# Pairing with a bare strand edge: a minibinder against an anti-sigma factor antagonist

The target is an anti-sigma factor antagonist from Mycolicibacterium, a kind of protein that helps control transcription by binding anti-sigma factors. Its binding site poses a mixed chemical problem. One part is the open edge of a β-strand, whose backbone wants hydrogen-bonding partners. Beside it lies a greasy surface rich in alanine, with valine, leucine and tyrosine, and at its rim sit lysines and a few acids. A binder has to pair with the strand, cover the grease and match the charges, all at once.

The 83-residue minibinder tackles this with a strand laid along the target's edge and two helices packed beside it. Structures and outcomes here are all computed, not measured: every verdict on binding is a prediction resting on a modeled interface.

Target sequence: MVVLTATGVIDSTTAPALYGAAAVAVKKDPEGFVFDFTTVELLTSAGIQVLITTMRMLGPDVGFAVAADGPATSRQLETTGVTEHIGLHPTLERALDAVTGRSAQS

Starting binder sequence: SPPNIPTLEVTRTLLDKNGNILERVTDRFEGNDPDFIAKMPTIATKIARIDADDEELLLELLDEAEEVYEEAVRKAEAARRAQ

In the starting model, the binder's T7, E9, T11, T13 and L15 pair through their backbones with the target's strand edge. Each trial below edits the working design, meaning the best one so far.

## Trial 1

Are T to I at position 13 and E to A at position 67 expected to be affinity-enhancing or affinity-reducing?

Result: Expected to be enhancing, by a plain margin. Both edits are carried forward.

Position 13 is in the binder's first strand, and I13 keeps the backbone hydrogen bond that T13 made with the target's V3. Position 67, on the second helix, has no steady target contact before or after. The binder's Y69 also gains a contact with the target's A17. These small changes don't show which edit helps.

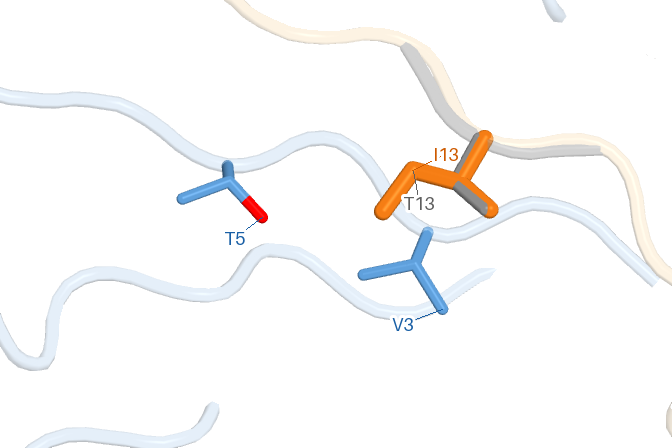
T to I at position 13 of the binder, with the old side chain gray, the new one orange and the target's V3 and T5 blue. These views use one predicted model apiece and draw its polar contacts as dashes; only those that persist from model to model count as bonds in the text.

## Trial 2

Does the variant with F to Y at position 29 and E to Q at position 66 represent an improvement in predicted binding to the target?

Result: No, a large predicted regression. The working design stays as it was.

On the binder's second strand, Y29 still touches the target's A17, as F29 did. On the second helix, E66 forms a salt bridge with the target's K27; Q66 keeps the packing on V24 and K27 but offers only a hydrogen bond. Losing a negative charge beside a lysine may contribute. The binder's P6 and T7 also lose their contacts with the target's V9, so the blame can't be assigned to one edit.

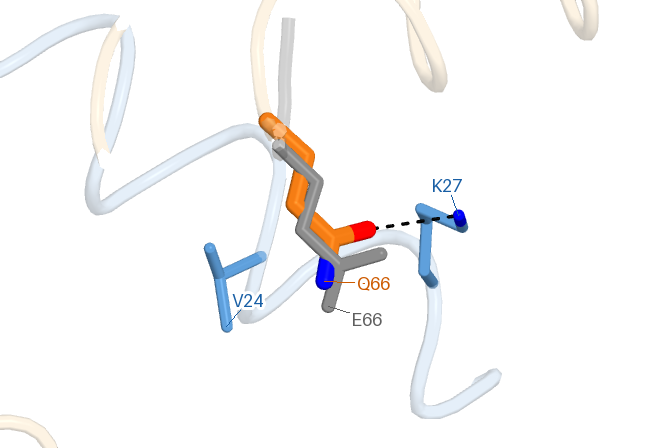
E to Q at position 66 of the binder, near the target's V24 and K27.

## Trial 3

Do P to D at position 6, L to Y at position 15, E to P at position 23 and A to V at position 65 weaken the modeled interaction between the binder and the target?

Result: Yes, they are predicted to weaken it greatly. None is kept.

P6, in the loop before the first strand, packs on the target's V9 and D11. D6 instead brings a negative charge close to D11, and repulsion between the two is a likely part of the loss. Y15 keeps its backbone bond with M1 and adds a contact with V3, while V65 gains one with A23. P23 gives up E23's salt bridge with the target's K28.

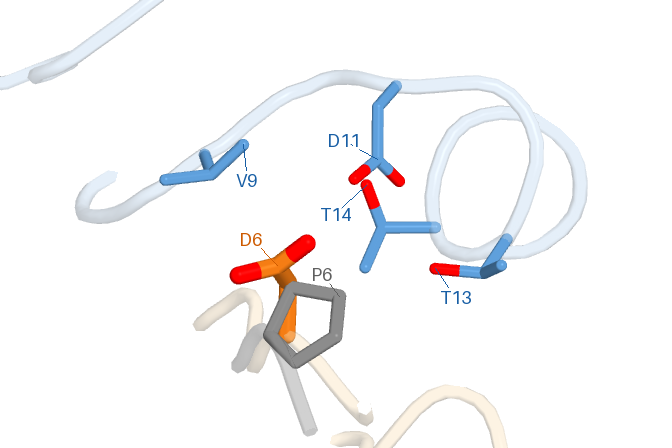
P to D at position 6 of the binder, near the target's V9, D11, T13 and T14.

## Trial 4

Are I to V at position 13 and L to F at position 62 expected to be affinity-enhancing or affinity-reducing?

Result: Expected to be strongly reducing. The working design is unchanged.

V13 keeps the backbone bond with the target's V3. On the second helix, L62 packs on the target's A23 and K27. F62 drops K27 but reaches A22, V26, T53 and M57 as well as A23. More contacts don't bring a better prediction here; perhaps the larger ring fits poorly, though the edits weren't tested apart.

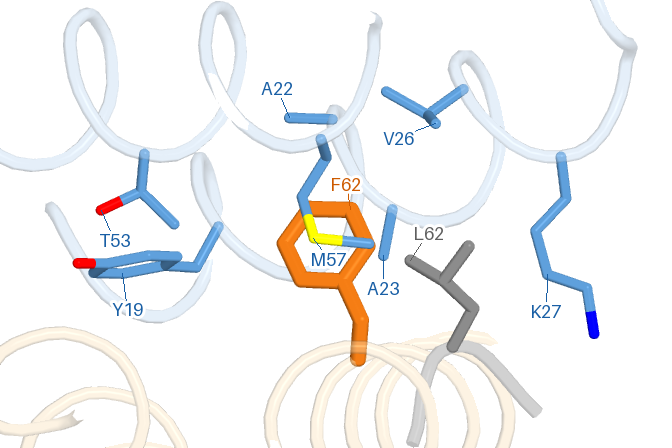
L to F at position 62 of the binder, near the target's Y19, A22, A23, V26, K27, T53 and M57.

## Trial 5

Does the variant with P to G at position 6 and E to S at position 23 represent an improvement in predicted binding to the target?

Result: No, a large predicted regression. Neither edit is carried forward.

P6 rests against the target's V9 and D11, whereas G6 only grazes T13 and T14. With no side chain, glycine has little to pack with, which may be part of the problem. The neighboring T7 loses its backbone bond with V9, and S23 no longer reaches the target's K28.

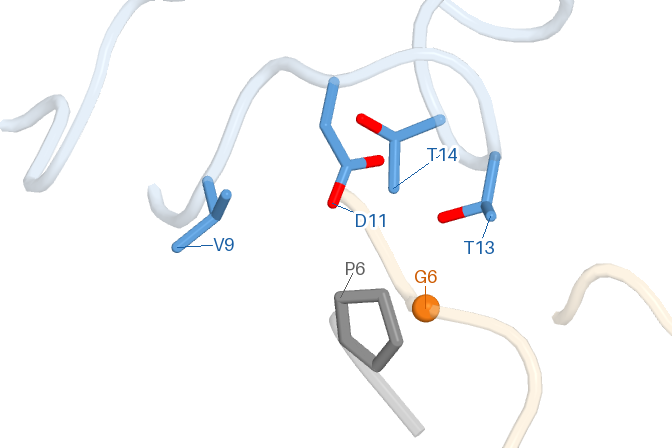
P to G at position 6 of the binder, near the target's V9, D11, T13 and T14.

## Trial 6

Do V to I at position 10 and I to T at position 13 weaken the modeled interaction between the binder and the target?

Result: Yes, the predicted weakening is large. The working design stays put.

V10, on the first strand, packs on the target's L4, L18 and A21. I10 swaps L4 for A17, and T13 keeps its backbone bond with V3. Elsewhere, the binder's L8, I37 and M40 each lose a target contact. None of this clearly accounts for so large a drop.

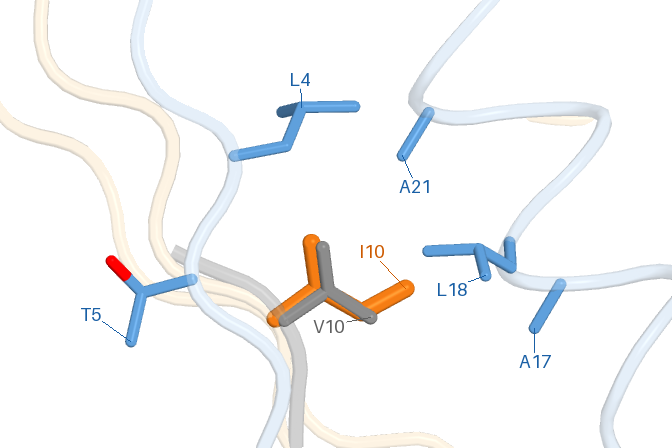
V to I at position 10 of the binder, near the target's L4, T5, A17, L18 and A21.

## Trial 7

Are P to S at position 6, V to L at position 10, R to I at position 12 and L to D at position 58 expected to be affinity-enhancing or affinity-reducing?

Result: Expected to be strongly reducing. All four are set aside.

S6 keeps its packing on the target's V9 and makes a hydrogen bond to D11. L10 covers A6, A17, L18 and A21. I12 loses R12's contacts with L4 and A25, keeps V24 and gains A21; the shorter side chain may cover less. D58, on the second helix, makes a backbone hydrogen bond to Y19. With four edits together, the cause stays open.

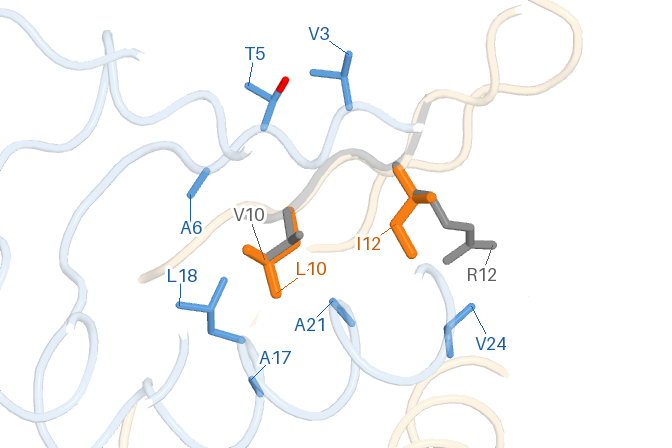
R to I at position 12 and V to L at position 10 of the binder, near the target's V3, T5, A6, A17, L18, A21 and V24.

## Trial 8

Does the variant with T to S at position 7, E to I at position 9, L to F at position 62 and Y to F at position 69 represent an improvement in predicted binding to the target?

Result: No, a large predicted regression. The working design is kept.

S7 loses the backbone bond that T7 shares with the target's V9, while I9 keeps its own with the target's T7. F62 again trades K27 for a wider spread over A22, A23, V26, T53 and M57. F69 touches the same target residues as Y69. The lost strand pairing and the bulk of F62 are both plausible contributors.

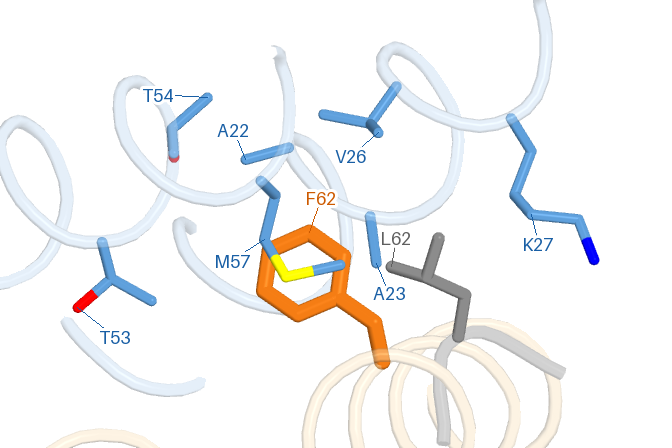
L to F at position 62 of the binder, near the target's A22, A23, V26, K27, T53, T54 and M57.

## Trial 9

Do T to A at position 42 and V to A at position 73 weaken the modeled interaction between the binder and the target?

Result: No, the interaction is predicted to tighten, by a plain margin. Both edits join the working design.

Position 42 is on the first helix and position 73 on the second, and neither has a steady target contact before or after. The only recorded change at the interface is a loss, as the binder's R12 leaves the target's L4. The contacts don't explain this gain.

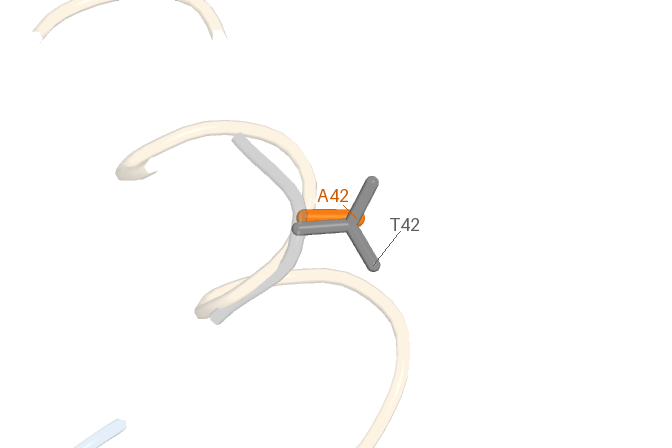
T to A at position 42 of the binder, with no target residue close enough to be drawn.

## Trial 10

Are V to L at position 10, P to N at position 41, L to R at position 59 and E to R at position 60 expected to be affinity-enhancing or affinity-reducing?

Result: Expected to be enhancing, by a plain margin. All four edits are carried forward.

In the current model V10 packs only on the target's A21, while L10 covers A6, A17 and L18. The larger greasy side chain suits that greasy patch, a plausible part of the gain. On the second helix, R59 forms a salt bridge with the target's D29, and R60 makes no steady contact. N41, on the first helix, only brushes P16, where P41 had packed.

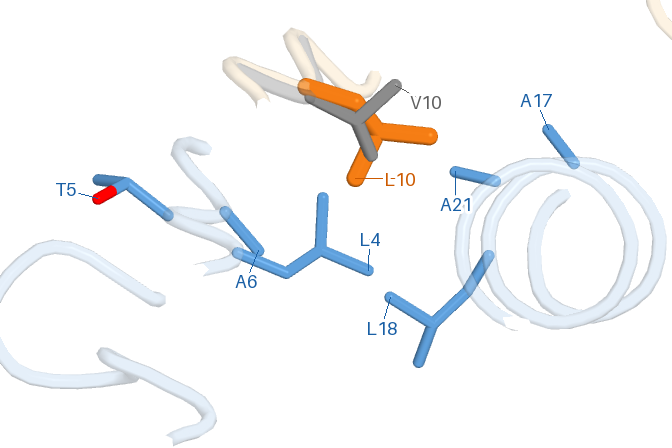
V to L at position 10 of the binder, near the target's L4, T5, A6, A17, L18 and A21.

## Trial 11

Does the variant with L to I at position 10, A to R at position 38, L to R at position 57 and R to A at position 59 represent an improvement in predicted binding to the target?

Result: No; predicted binding is neither better nor worse. The working design stays as it was.

I10 gives up the target's A6 but keeps A17 and L18 and picks up A21, so the patch stays covered by a greasy side chain. A59 loses the salt bridge with D29. R38 and R57, one on each helix, find no steady partner. Any gains and losses may simply cancel.

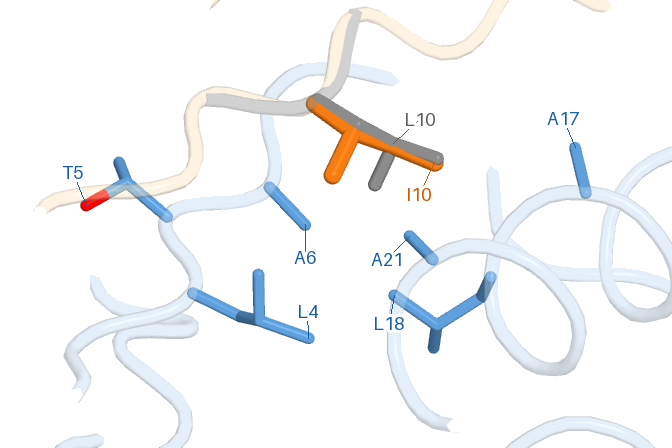
L to I at position 10 of the binder, near the target's L4, T5, A6, A17, L18 and A21.

## Trial 12

Do L to M at position 8, A to M at position 44, L to W at position 62 and A to V at position 65 weaken the modeled interaction between the binder and the target?

Result: Yes, they are predicted to weaken it greatly. None is kept.

On the first strand, M8 leaves the target's I10, keeps T14 and reaches A17 and L18. M44 still packs on Y19, and V65 now packs on Y19 and A23. W62 spreads over Y19, A23, V26, T53 and M57 but loses K27. The added bulk may push the binder out of place, since P6 and T7 both lose their hold on V9.

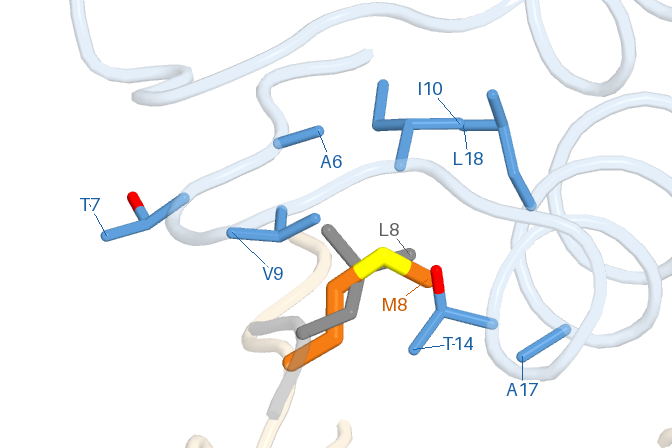
L to M at position 8 of the binder, near the target's A6, T7, V9, I10, T14, A17 and L18.

## Trial 13

Are L to I at position 15 and R to Q at position 59 expected to be affinity-enhancing or affinity-reducing?

Result: Expected to be neither. The working design is unchanged.

At the end of the first strand, I15 keeps both the backbone bond and the packing that L15 has with the target's M1. The two side chains are alike in size and greasiness, which fits the flat outcome. Q59 loses the salt bridge with D29, with no net predicted cost in this pairing.

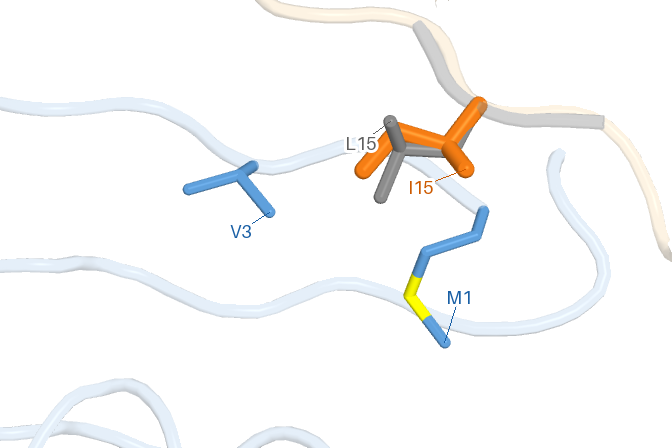
L to I at position 15 of the binder, near the target's M1 and V3.

## Trial 14

Does the variant with I to T at position 13 and E to K at position 30 represent an improvement in predicted binding to the target?

Result: No; predicted binding is neither better nor worse. Neither edit is carried forward.

T13 restores the starting residue and keeps the backbone bond with the target's V3. That bond doesn't depend on the side chain, which may be why the swap is tolerated. Position 30, on the second strand, has no steady target contact with either residue.

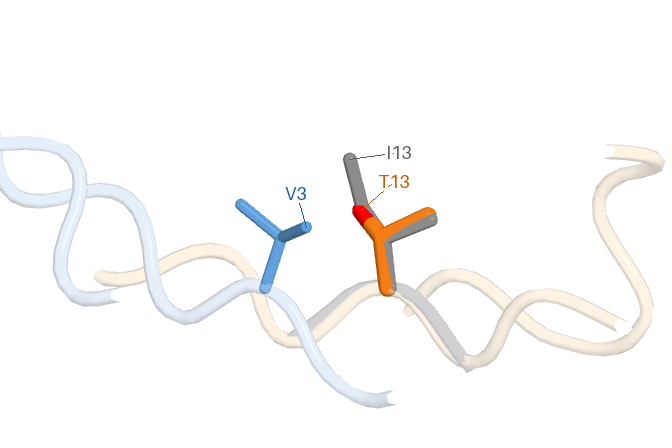
I to T at position 13 of the binder, near the target's V3.

## Trial 15

Do L to K at position 8, E to H at position 9, G to S at position 31 and I to Q at position 47 weaken the modeled interaction between the binder and the target?

Result: Yes, the predicted weakening is large. The working design stays.

L8 packs on the target's I10 and T14, but K8 has no steady contact; a charged side chain is a poor replacement for a greasy one there. H9 keeps its backbone bond with the target's T7, and S31 still grazes T13. On the first helix, Q47 swaps packing on Y19 for hydrogen bonds to Y19, T53 and R56, and keeps M57. Those new bonds don't rescue the set.

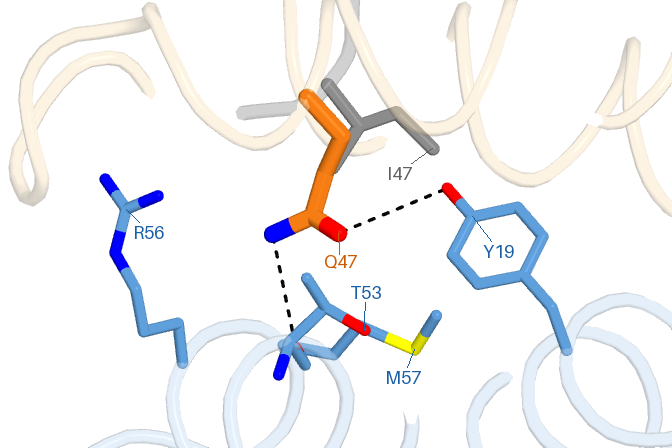
I to Q at position 47 of the binder, near the target's Y19, T53, R56 and M57.

## Trial 16

Are F to R at position 36 and D to R at position 63 expected to be affinity-enhancing or affinity-reducing?

Result: Expected to be strongly reducing. Both edits are dropped.

F36, on the first helix, packs on the target's P16 and A17, and R36 loses both. On the second helix, D63 forms a salt bridge with the target's K27, while R63 sets a positive charge near that lysine. Lost greasy packing and like charges could both contribute.

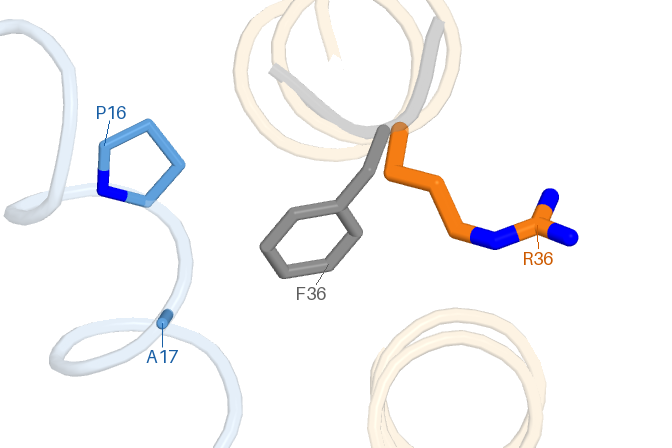
F to R at position 36 of the binder, near the target's P16 and A17.

## Trial 17

Does the variant with E to Y at position 23 and M to I at position 40 represent an improvement in predicted binding to the target?

Result: No; predicted binding is neither better nor worse. The working design stays as it was.

Y23 gives up the salt bridge with the target's K28. On the first helix, I40 keeps M40's packing on P16 and Y19 and loses only G20. One greasy side chain replacing another may explain why that swap is tolerated.

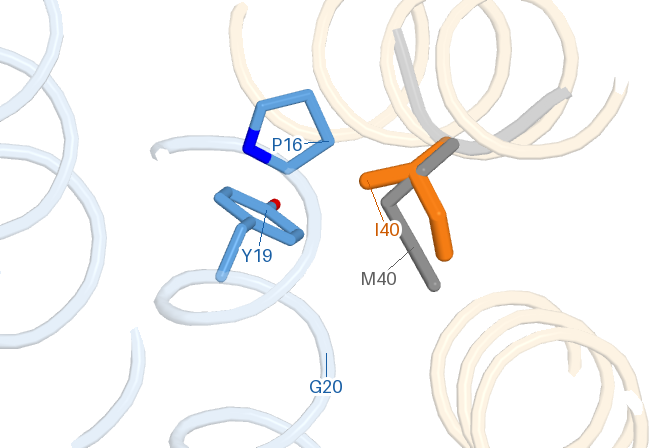
M to I at position 40 of the binder, near the target's P16, Y19 and G20.

## Trial 18

Do L to Q at position 8 and E to V at position 9 weaken the modeled interaction between the binder and the target?

Result: Yes, they are predicted to weaken it, by a plain margin. Neither is carried forward.

Q8 stays on the target's T14, with a side-chain hydrogen bond to its backbone, but loses I10. V9 loses the backbone bond with the target's T7 and only skims the strand. Less greasy packing and a missing strand bond are both plausible causes. P6 and T7 also let go of V9.

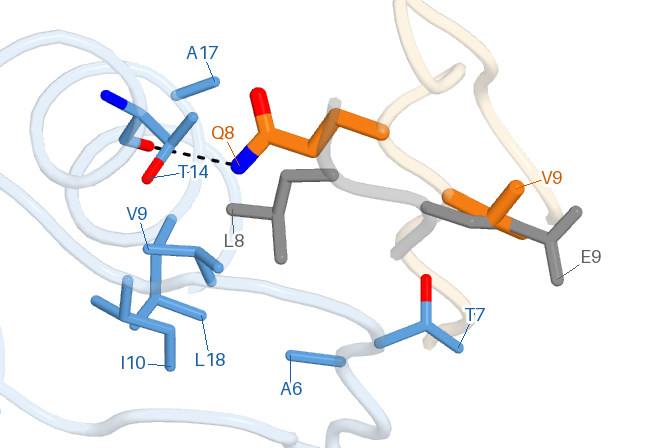
L to Q at position 8 and E to V at position 9 of the binder, near the target's A6, T7, V9, I10, T14, A17 and L18.

## The best design

The best design overall is the one set in trial 10. It carries eight changes from the start, at positions 10, 13, 41, 42, 59, 60, 67 and 73, and is predicted to bind far better than the starting binder.

Final binder sequence: SPPNIPTLELTRILLDKNGNILERVTDRFEGNDPDFIAKMNAIATKIARIDADDEELLRRLLDEAEAVYEEAARKAEAARRAQ

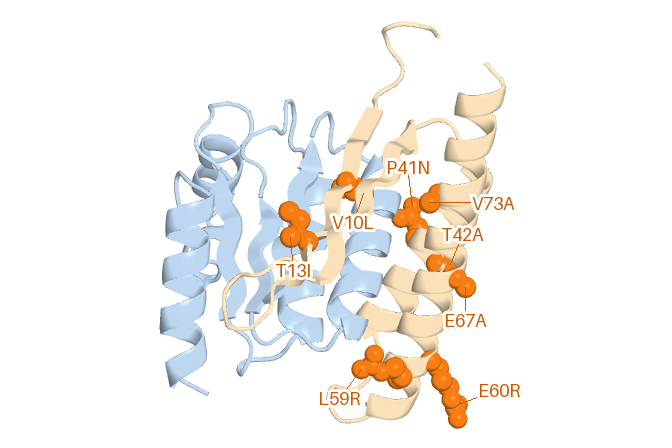
The whole final complex, target pale blue and binder pale orange, with the side chains that differ from the start as orange spheres.

## What this target wants from a binder

The predictions favor a binder that first secures the strand edge. Positions 7, 9, 11, 13 and 15 pair through their backbones, and sets that lose the pairing at 7 or 9 all fare worse. Where the pairing holds, the side chain can vary: threonine at 13 and isoleucine at 15 each appear in a set with no net change.

Greasy side chains suit the surface beside the strand. Leucine at 8 looks worth keeping, since methionine, lysine and glutamine all come with losses. Position 10 favors a branched greasy residue, though leucine and isoleucine aren't cleanly separated. Phenylalanine at 36 and isoleucine at 47 have only polar replacements on trial, both in sets that lose heavily. Position 40 seems to accept methionine or isoleucine.

Proline at 6 is favored over aspartate, glycine and serine, and leucine at 62 over phenylalanine and tryptophan, though always with other edits alongside. The larger rings at 62 make more contacts and still fare far worse, so contact count is a poor guide.

For charge, acids at 63 and 66 suit the target's K27. The salt bridges from 23 to K28 and from 59 to D29 look less essential, as each can go without net predicted cost in some sets. The things to avoid are an acid facing D11, a positive charge facing K27, polar side chains on the greasy patch and extra bulk at 62. Finally, edits away from the interface, as at 42 and 73, can come with a predicted gain that the contacts don't explain.